Researcher: The target is a CopY family transcriptional regulator from the Parcubacteria group: MNRIAVQKKGKVLGDLEETIMNALWKLGTGTVRDVLAIVERTRDAAYTTVMTVMSRMTEKGYLCRKELGNGSFEYKPCHSREEFYAKTSRMLFSQLIRSAGPVAVAQFVDALEEIDPKQLAILKERLKRKK

The starting binder is a nanobody, numbered sequentially along its chain: QVQLQESGGGLVQAGGSLRLSCTYSGQIYENYGIGWFRQAPGKERETVATINWGDGSTQYADAVKGRFTISRDNAKDTVYLEMNSLKPEDTAVYYCASFYIFRGQRDILNWGQGTQVTVSS

Co-folded model of the target and the binder:
Amino acid sequence: MNRIAVQKKGKVLGDLEETIMNALWKLGTGTVRDVLAIVERTRDAAYTTVMTVMSRMTEKGYLCRKELGNGSFEYKPCHSREEFYAKTSRMLFSQLIRSAGPVAVAQFVDALEEIDPKQLAILKERLKRKK
Amino acid sequence: QVQLQESGGGLVQAGGSLRLSCTYSGQIYENYGIGWFRQAPGKERETVATINWGDGSTQYADAVKGRFTISRDNAKDTVYLEMNSLKPEDTAVYYCASFYIFRGQRDILNWGQGTQVTVSS
């Protein structure tokens, strides 16, 4: 497996972003204050820092938000945890395939065959059923 | 989950005008948008016009700039596409869709069922 592809697949969120996502996956919905209360359990964080990061995460499509009518926002994850990682993994693989083409695919297949031939067999069977 | 229903399609003469309506229900977040898309027979579905929910900004395909206008009426939960100076090449099924941007790419959340627009010579 290409080390660059594995590394990028495994690190989609920065440390604070990951803390925020985990907080909101647990809360369901929350304001910046709600998230800050959770973040402060494990690190020093300013309100404005958390607010800025959550706004940027909304621009990235990680968070969805609505105005509450008092000038503040209620945030939620746009996706479940499972959906988020499935979607980001697919995008990273597609990006690698576009840039490196058949070489990346060949290296992935070779690596999988060396490490876990049972998983390669499962993948082959899945590809036969996918039409 | 946003539900969408189109109306207003039909037959119109070239040079004419038509207004499409998209009635929506459900939660629309600030990072969402609603747009009009179209698909002519044998062609891929293409963007016509979009409106972003948070800042109200609009975008148009080059082929429709100056002729089509997208707008919203929050009191009626409706997004409109006003189509003027219609041409035969505007003939297509027009779809309303809700969407958002994920890591720089438009991702469609839901589609309407579509409404036929036919522009005759």

Where do they meet?

Modeller: The binder's CDR1 lies along the target strand carrying Cys64 and Arg65, while CDR3 sits by target Gly61, Tyr62 and the helix spanning Phe84 to Met91. Every structure and binding effect here is computed, not measured. Each design is compared with the template, the best so far. Substituted residues are the binder's, and their contact partners are the target's.

Researcher: Glu30 has a backbone hydrogen bond and salt bridge with target Arg65, touches Phe73 and lies near Glu67. Does Glu30→Asp improve predicted affinity?

Modeller: Yes, it improves, and this becomes the template. Asp30 keeps both bonds and rests against Arg65, though it leaves Phe73. The shorter side chain probably eases repulsion from Glu67.

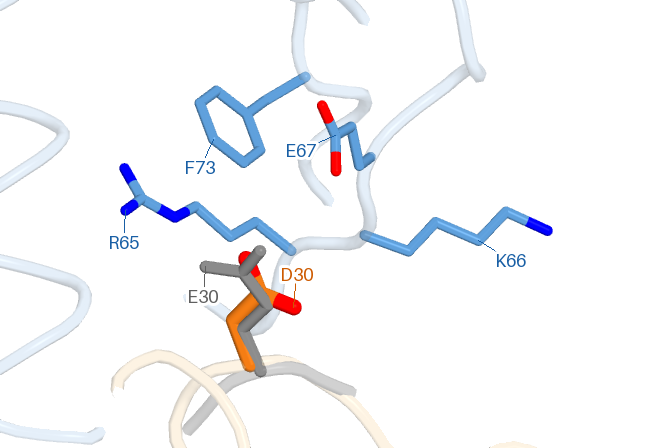
Glu30→Asp beside target Arg65, Glu67 and Phe73, with old side chains gray, new ones orange and target residues blue. Here and below, any dashes link polar atoms that lie close in one sampled model; a bond that most other predictions lack is treated as absent in the text.

Researcher: Phe102 nestles among target Gly61, Tyr62, Phe84, Lys87, Thr88 and Met91. Arg103 hydrogen-bonds to Tyr62 and the Lys60 backbone, and touches Met91. Is Phe102→Arg with Arg103→Lys predicted to bind worse than the template?

Modeller: Yes, far worse, with no reliable placement. A charge may suit Phe102's largely nonpolar pocket poorly, but the substitutions aren't separated.

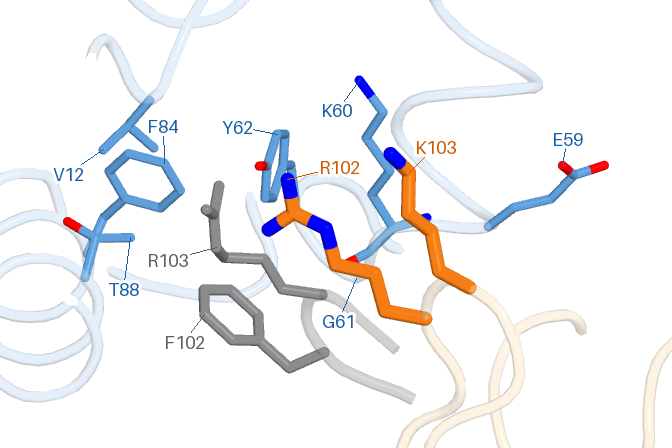
Phe102→Arg and Arg103→Lys on the template's pose, near target Lys60, Tyr62 and Phe84.

Researcher: Which direction does predicted binding move with Arg103→Gly, given that arginine's contacts with Lys60, Tyr62 and Met91?

Modeller: Sharply downward. The backbone bond to Lys60 survives, and binder Tyr100 gains contact with His79, but position 103 loses Tyr62 and Met91. A side chain reaching Tyr62 seems to matter, and glycine may also loosen the loop.

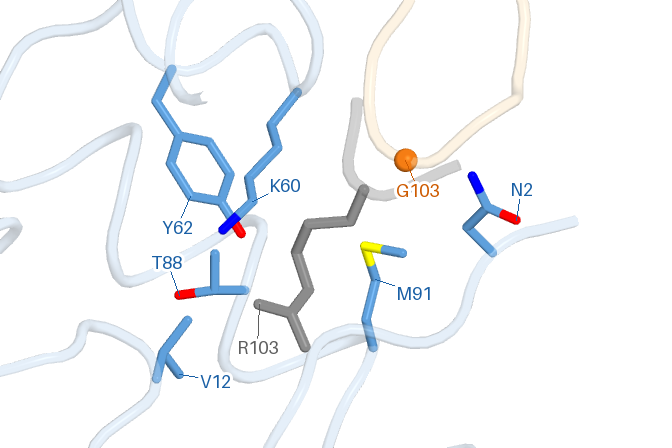
Arg103→Gly beside target Lys60, Tyr62 and Met91.

Researcher: I only have budget for predicted improvements. Ile101 makes a backbone hydrogen bond with target Gly61, next to Phe102's pocket. Does Ile101→His with Phe102→Tyr qualify?

Modeller: It doesn't; predicted binding falls steeply and the pose is uncertain. The pocket may lack room for tyrosine's hydroxyl, though this pair alone can't establish that.

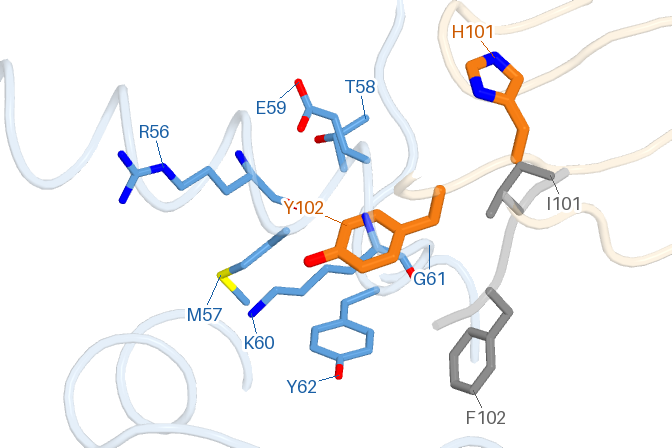
Ile101→His and Phe102→Tyr on the template's pose, near target Lys60, Gly61 and Tyr62.

Researcher: Tyr100 touches target Gly61 and hydrogen-bonds to His79. Could you tell me whether Tyr100→Glu, with Phe102→Val in the pocket, improves predicted affinity?

Modeller: No, it drops greatly, and no convincing complex emerges. Valine probably underfills the pocket, and the glutamate may contribute too.

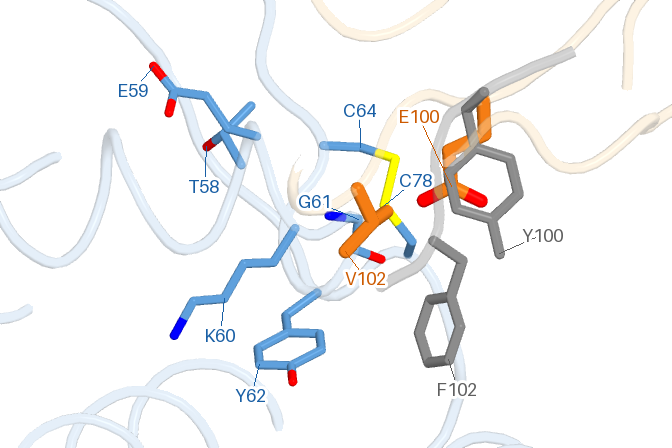
Tyr100→Glu and Phe102→Val on the template's pose, near target Gly61, Tyr62 and Cys78.

Researcher: In CDR1, Tyr29 lies across target Cys64, Arg65 and Lys76, and Tyr32 touches Cys64. Is Tyr29→Gln with Tyr32→Ile expected to bind worse?

Modeller: Yes, much worse, with no dependable pose. Tyr29 has the broader contact, so losing its ring is the likelier cause.

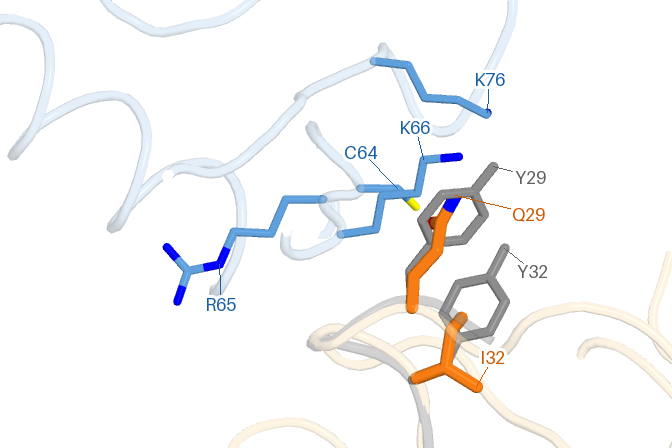
Tyr29→Gln and Tyr32→Ile on the template's pose, near target Cys64, Arg65 and Lys76.

Researcher: Phe102's neighbours include the target's positive Lys87. Which way does predicted binding move with Phe102→Asp alone?

Modeller: Far downward, and the binder can't be placed reliably. Any attraction to Lys87 apparently fails to repay losing the ring and burying a charge.

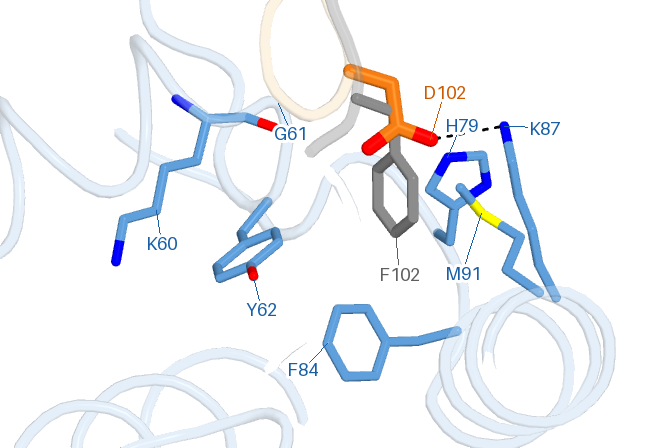
Phe102→Asp beside target Tyr62, Phe84, Lys87 and Met91.

Researcher: Asp30 pairs with target Arg65, and Phe102 fills the pocket. Does Asp30→Tyr with Phe102→Ser qualify for my budget?

Modeller: It doesn't; predicted binding is far weaker and the arrangement unresolved. Serine would leave the pocket mostly empty, which could mask whatever Tyr30 does.

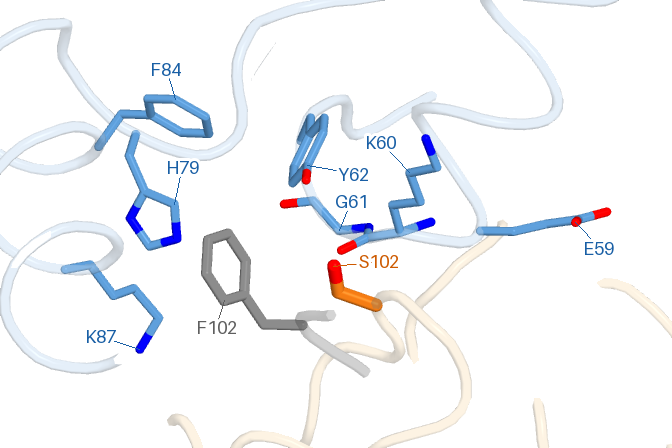
Phe102→Ser on the template's pose, near target Tyr62, Phe84 and Lys87.

Researcher: Tyr100 contacts target Gly61 and His79, and Ile101 bonds to Gly61 through its backbone. Does Tyr100→Val with Ile101→His improve predicted affinity?

Modeller: Yes, it improves, and both enter the template. Val100 only grazes Cys64, Cys78 and His79, while His101 keeps the backbone bond. In CDR1, Gln27 gains a hydrogen bond to Lys66 and Asn31 one to the Thr58 backbone. Asp30 now touches Lys66 but loses its Arg65 salt bridge. A smaller residue at 100 may let the binder settle differently, though neither substitution can take sole credit. His101's acceptability here also points to Tyr102 in that earlier pair.

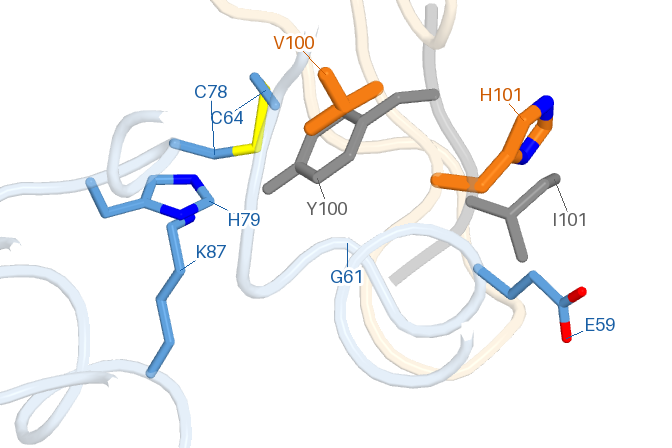
Tyr100→Val and Ile101→His beside target Gly61, Cys64, Cys78 and His79.

Researcher: Tyr29 now covers target Cys64, Arg65, Lys66 and Lys76, and Tyr32 still touches Cys64. Is Tyr29→Glu with Tyr32→Phe predicted to be worse?

Modeller: Yes, far worse, without a trustworthy pose. Phe32 is a conservative change, so I suspect glutamate can't replace Tyr29's flat surface, despite the positive neighbours.

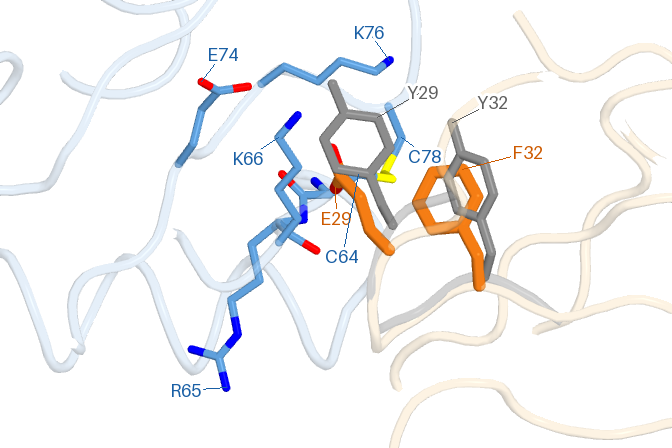
Tyr29→Glu and Tyr32→Phe on the template's pose, near target Cys64, Lys66 and Lys76.

Researcher: Tyr32 meets target Cys64, and Arg103 meets Lys60, Tyr62 and Met91. Where does predicted binding go with Tyr32→Pro and Arg103→Gly?

Modeller: Steeply downward. Pro32 keeps the Cys64 contact, but Gly103 merely brushes Lys60 and Met91, and Asp30 no longer rests against Arg65. Binder Val100 and Leu109 pick up Cys78 and His79, respectively. Gly103 was already costly alone, so it could explain the drop.

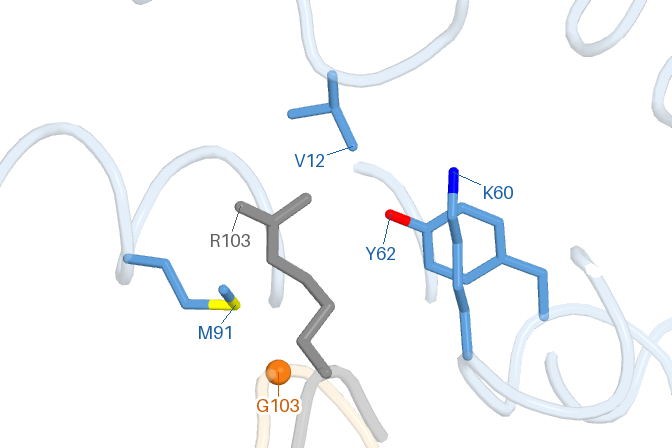
Arg103→Gly beside target Lys60, Tyr62 and Met91.

Researcher: Tyr29 and Asp30 both lie against target Arg65 and Lys66. Does Tyr29→Asp with Asp30→Gly earn a place in my budget?

Modeller: It doesn't; expected binding goes far down, and the placement is doubtful. Removing the ring while adding a flexible glycine plausibly undoes CDR1's fit along the strand.

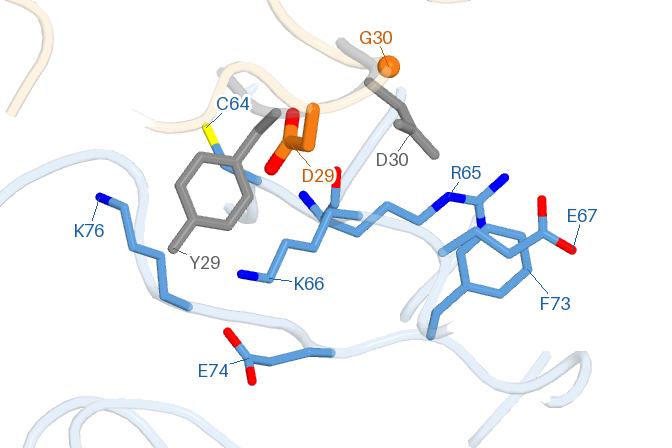
Tyr29→Asp and Asp30→Gly on the template's pose, near target Arg65, Lys66 and Lys76.

Researcher: His101 has its backbone bond to target Gly61, and Phe102's pocket contacts now include His79. Does His101→Tyr with Phe102→Asn improve predicted affinity?

Modeller: No, it drops sharply, leaving no credible pose. Small, polar asparagine is probably a poor match for the pocket, and Tyr101's own effect is unknown.

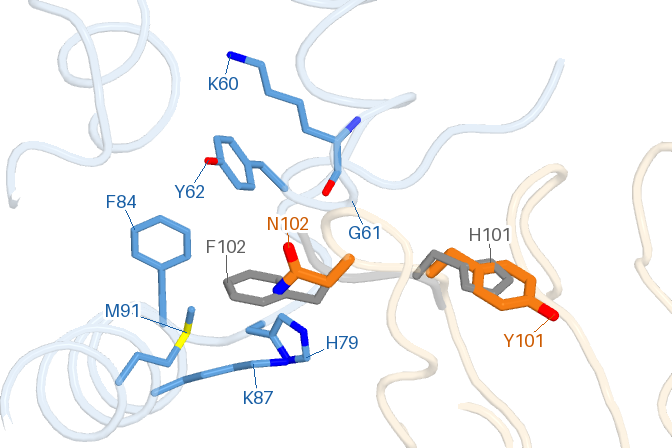
His101→Tyr and Phe102→Asn beside target Gly61, Tyr62, His79 and Phe84.

Researcher: Asp30 lies along target Arg65 and Lys66, while Asn31 hydrogen-bonds to the backbones of Thr58, Leu63 and Arg65. Is Asp30→Phe with Asn31→Thr expected to be worse?

Modeller: Yes, much worse, and the binding mode is unclear. Threonine likely can't reproduce the amide's bonds, and phenylalanine may crowd the strand. Either could be responsible.

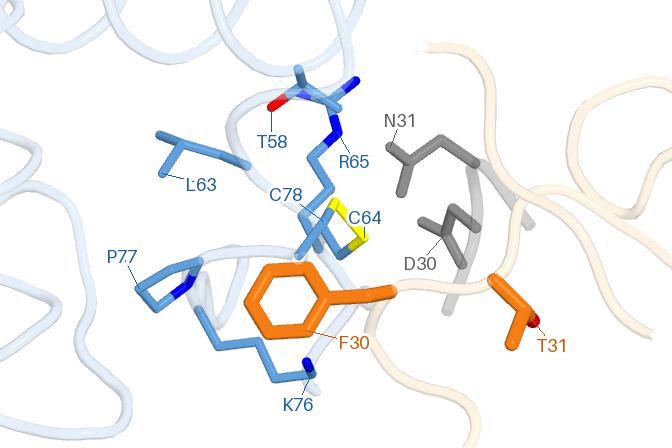
Asp30→Phe and Asn31→Thr on the template's pose, near target Thr58, Leu63 and Arg65.

Researcher: Phe102 sits among target Tyr62, Phe84, Lys87 and Met91. Which direction does predicted binding take with Phe102→Glu?

Modeller: Far downward, with no reliable fit. Glutamate's extra reach doesn't avoid aspartate's fate, suggesting that the pocket wants a nonpolar ring.

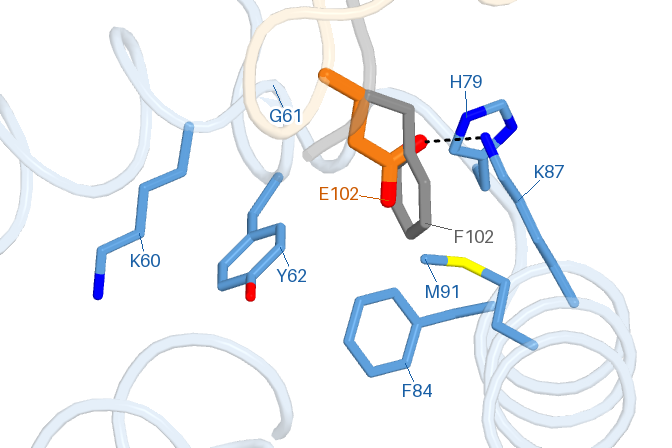
Phe102→Glu beside target Tyr62, Phe84, Lys87 and Met91.

Researcher: Tyr32 touches target Cys64, and Arg103 engages Lys60, Tyr62 and Met91. Does Tyr32→Glu with Arg103→Glu qualify for the budget?

Modeller: It qualifies; predicted binding goes up, and this becomes the template. Glu32 still touches Cys64. Glu103 keeps the Lys60 and Tyr62 hydrogen bonds and trades Met91 for Ile4. Binder Tyr29 gains a hydrogen bond to Glu74, Val100 meets Cys78 and Leu109 meets His79, while His101 loses its Gly61 bond. Added negative charge may suit this lysine- and arginine-rich surface, but neither glutamate forms a salt bridge or is tested alone.

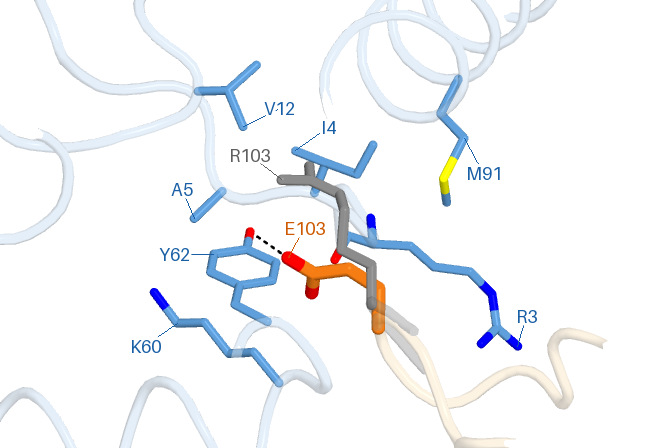
Arg103→Glu beside target Ile4, Lys60, Tyr62 and Met91.

Researcher: Tyr29 spans target Cys64 to Lys66, touches Lys76 and bonds to Glu74, while Glu32 contacts Cys64. Does Tyr29→Arg with Glu32→Tyr improve predicted affinity?

Modeller: No, it drops greatly, and the pose becomes uncertain. Tyr32 was compatible with earlier templates, so Arg29 is the likelier cause, losing the ring and placing a positive charge among others.

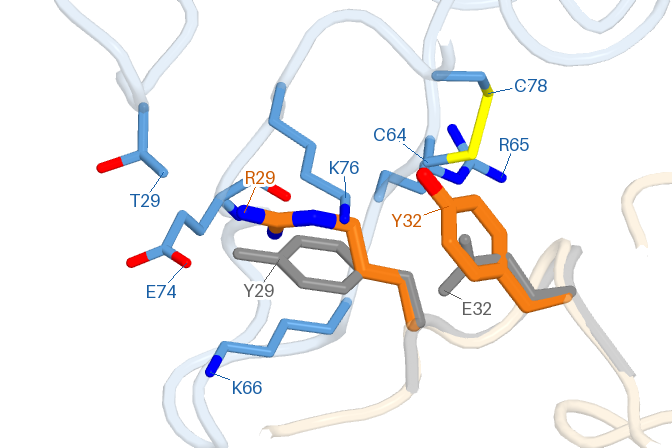
Tyr29→Arg and Glu32→Tyr on the template's pose, near target Arg65, Lys66, Glu74 and Lys76.

Researcher: Which design is best overall?

Modeller: The one carrying Glu30→Asp, Tyr32→Glu, Tyr100→Val, Ile101→His and Arg103→Glu. It is predicted to bind far better than the start, with a confidently modelled interface: QVQLQESGGGLVQAGGSLRLSCTYSGQIYDNEGIGWFRQAPGKERETVATINWGDGSTQYADAVKGRFTISRDNAKDTVYLEMNSLKPEDTAVYYCASFVHFEGQRDILNWGQGTQVTVSS

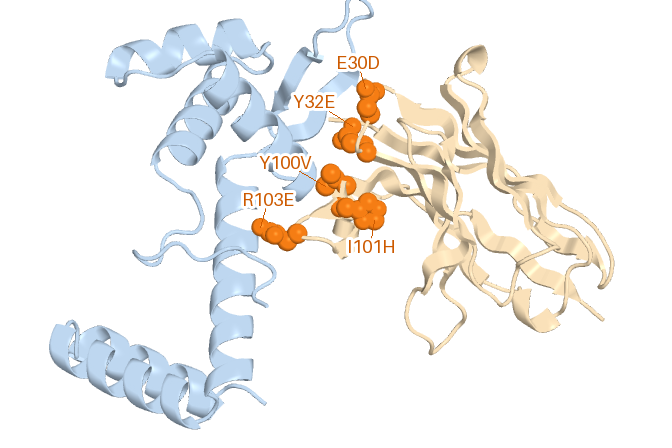
The final complex, with the target pale blue, the binder pale orange and side chains that differ from the start as orange spheres.

Researcher: What does this target want from a binder?

Modeller: In CDR3, the predictions favor phenylalanine at 102, enclosed by target Tyr62, Phe84 and Met91. Position 103 needs a side chain that reaches and hydrogen-bonds to Tyr62, and it needn't be positive. Valine at 100 with histidine at 101 suits the loop, and binder Asp107 forms a salt bridge with Lys87, though it is never varied.

In CDR1, they favor tyrosine at 29 across the target strand, a short acid at 30 and asparagine at 31 bonding to the target backbone. The evidence for 29 and 31 comes only from paired substitutions. Position 32 needn't be aromatic, and glutamates at 32 and 103 do well together.

The predictions argue against glycine at 103 and against giving up the rings at 29 or 102, especially for a charged side chain, even where an opposite charge lies nearby.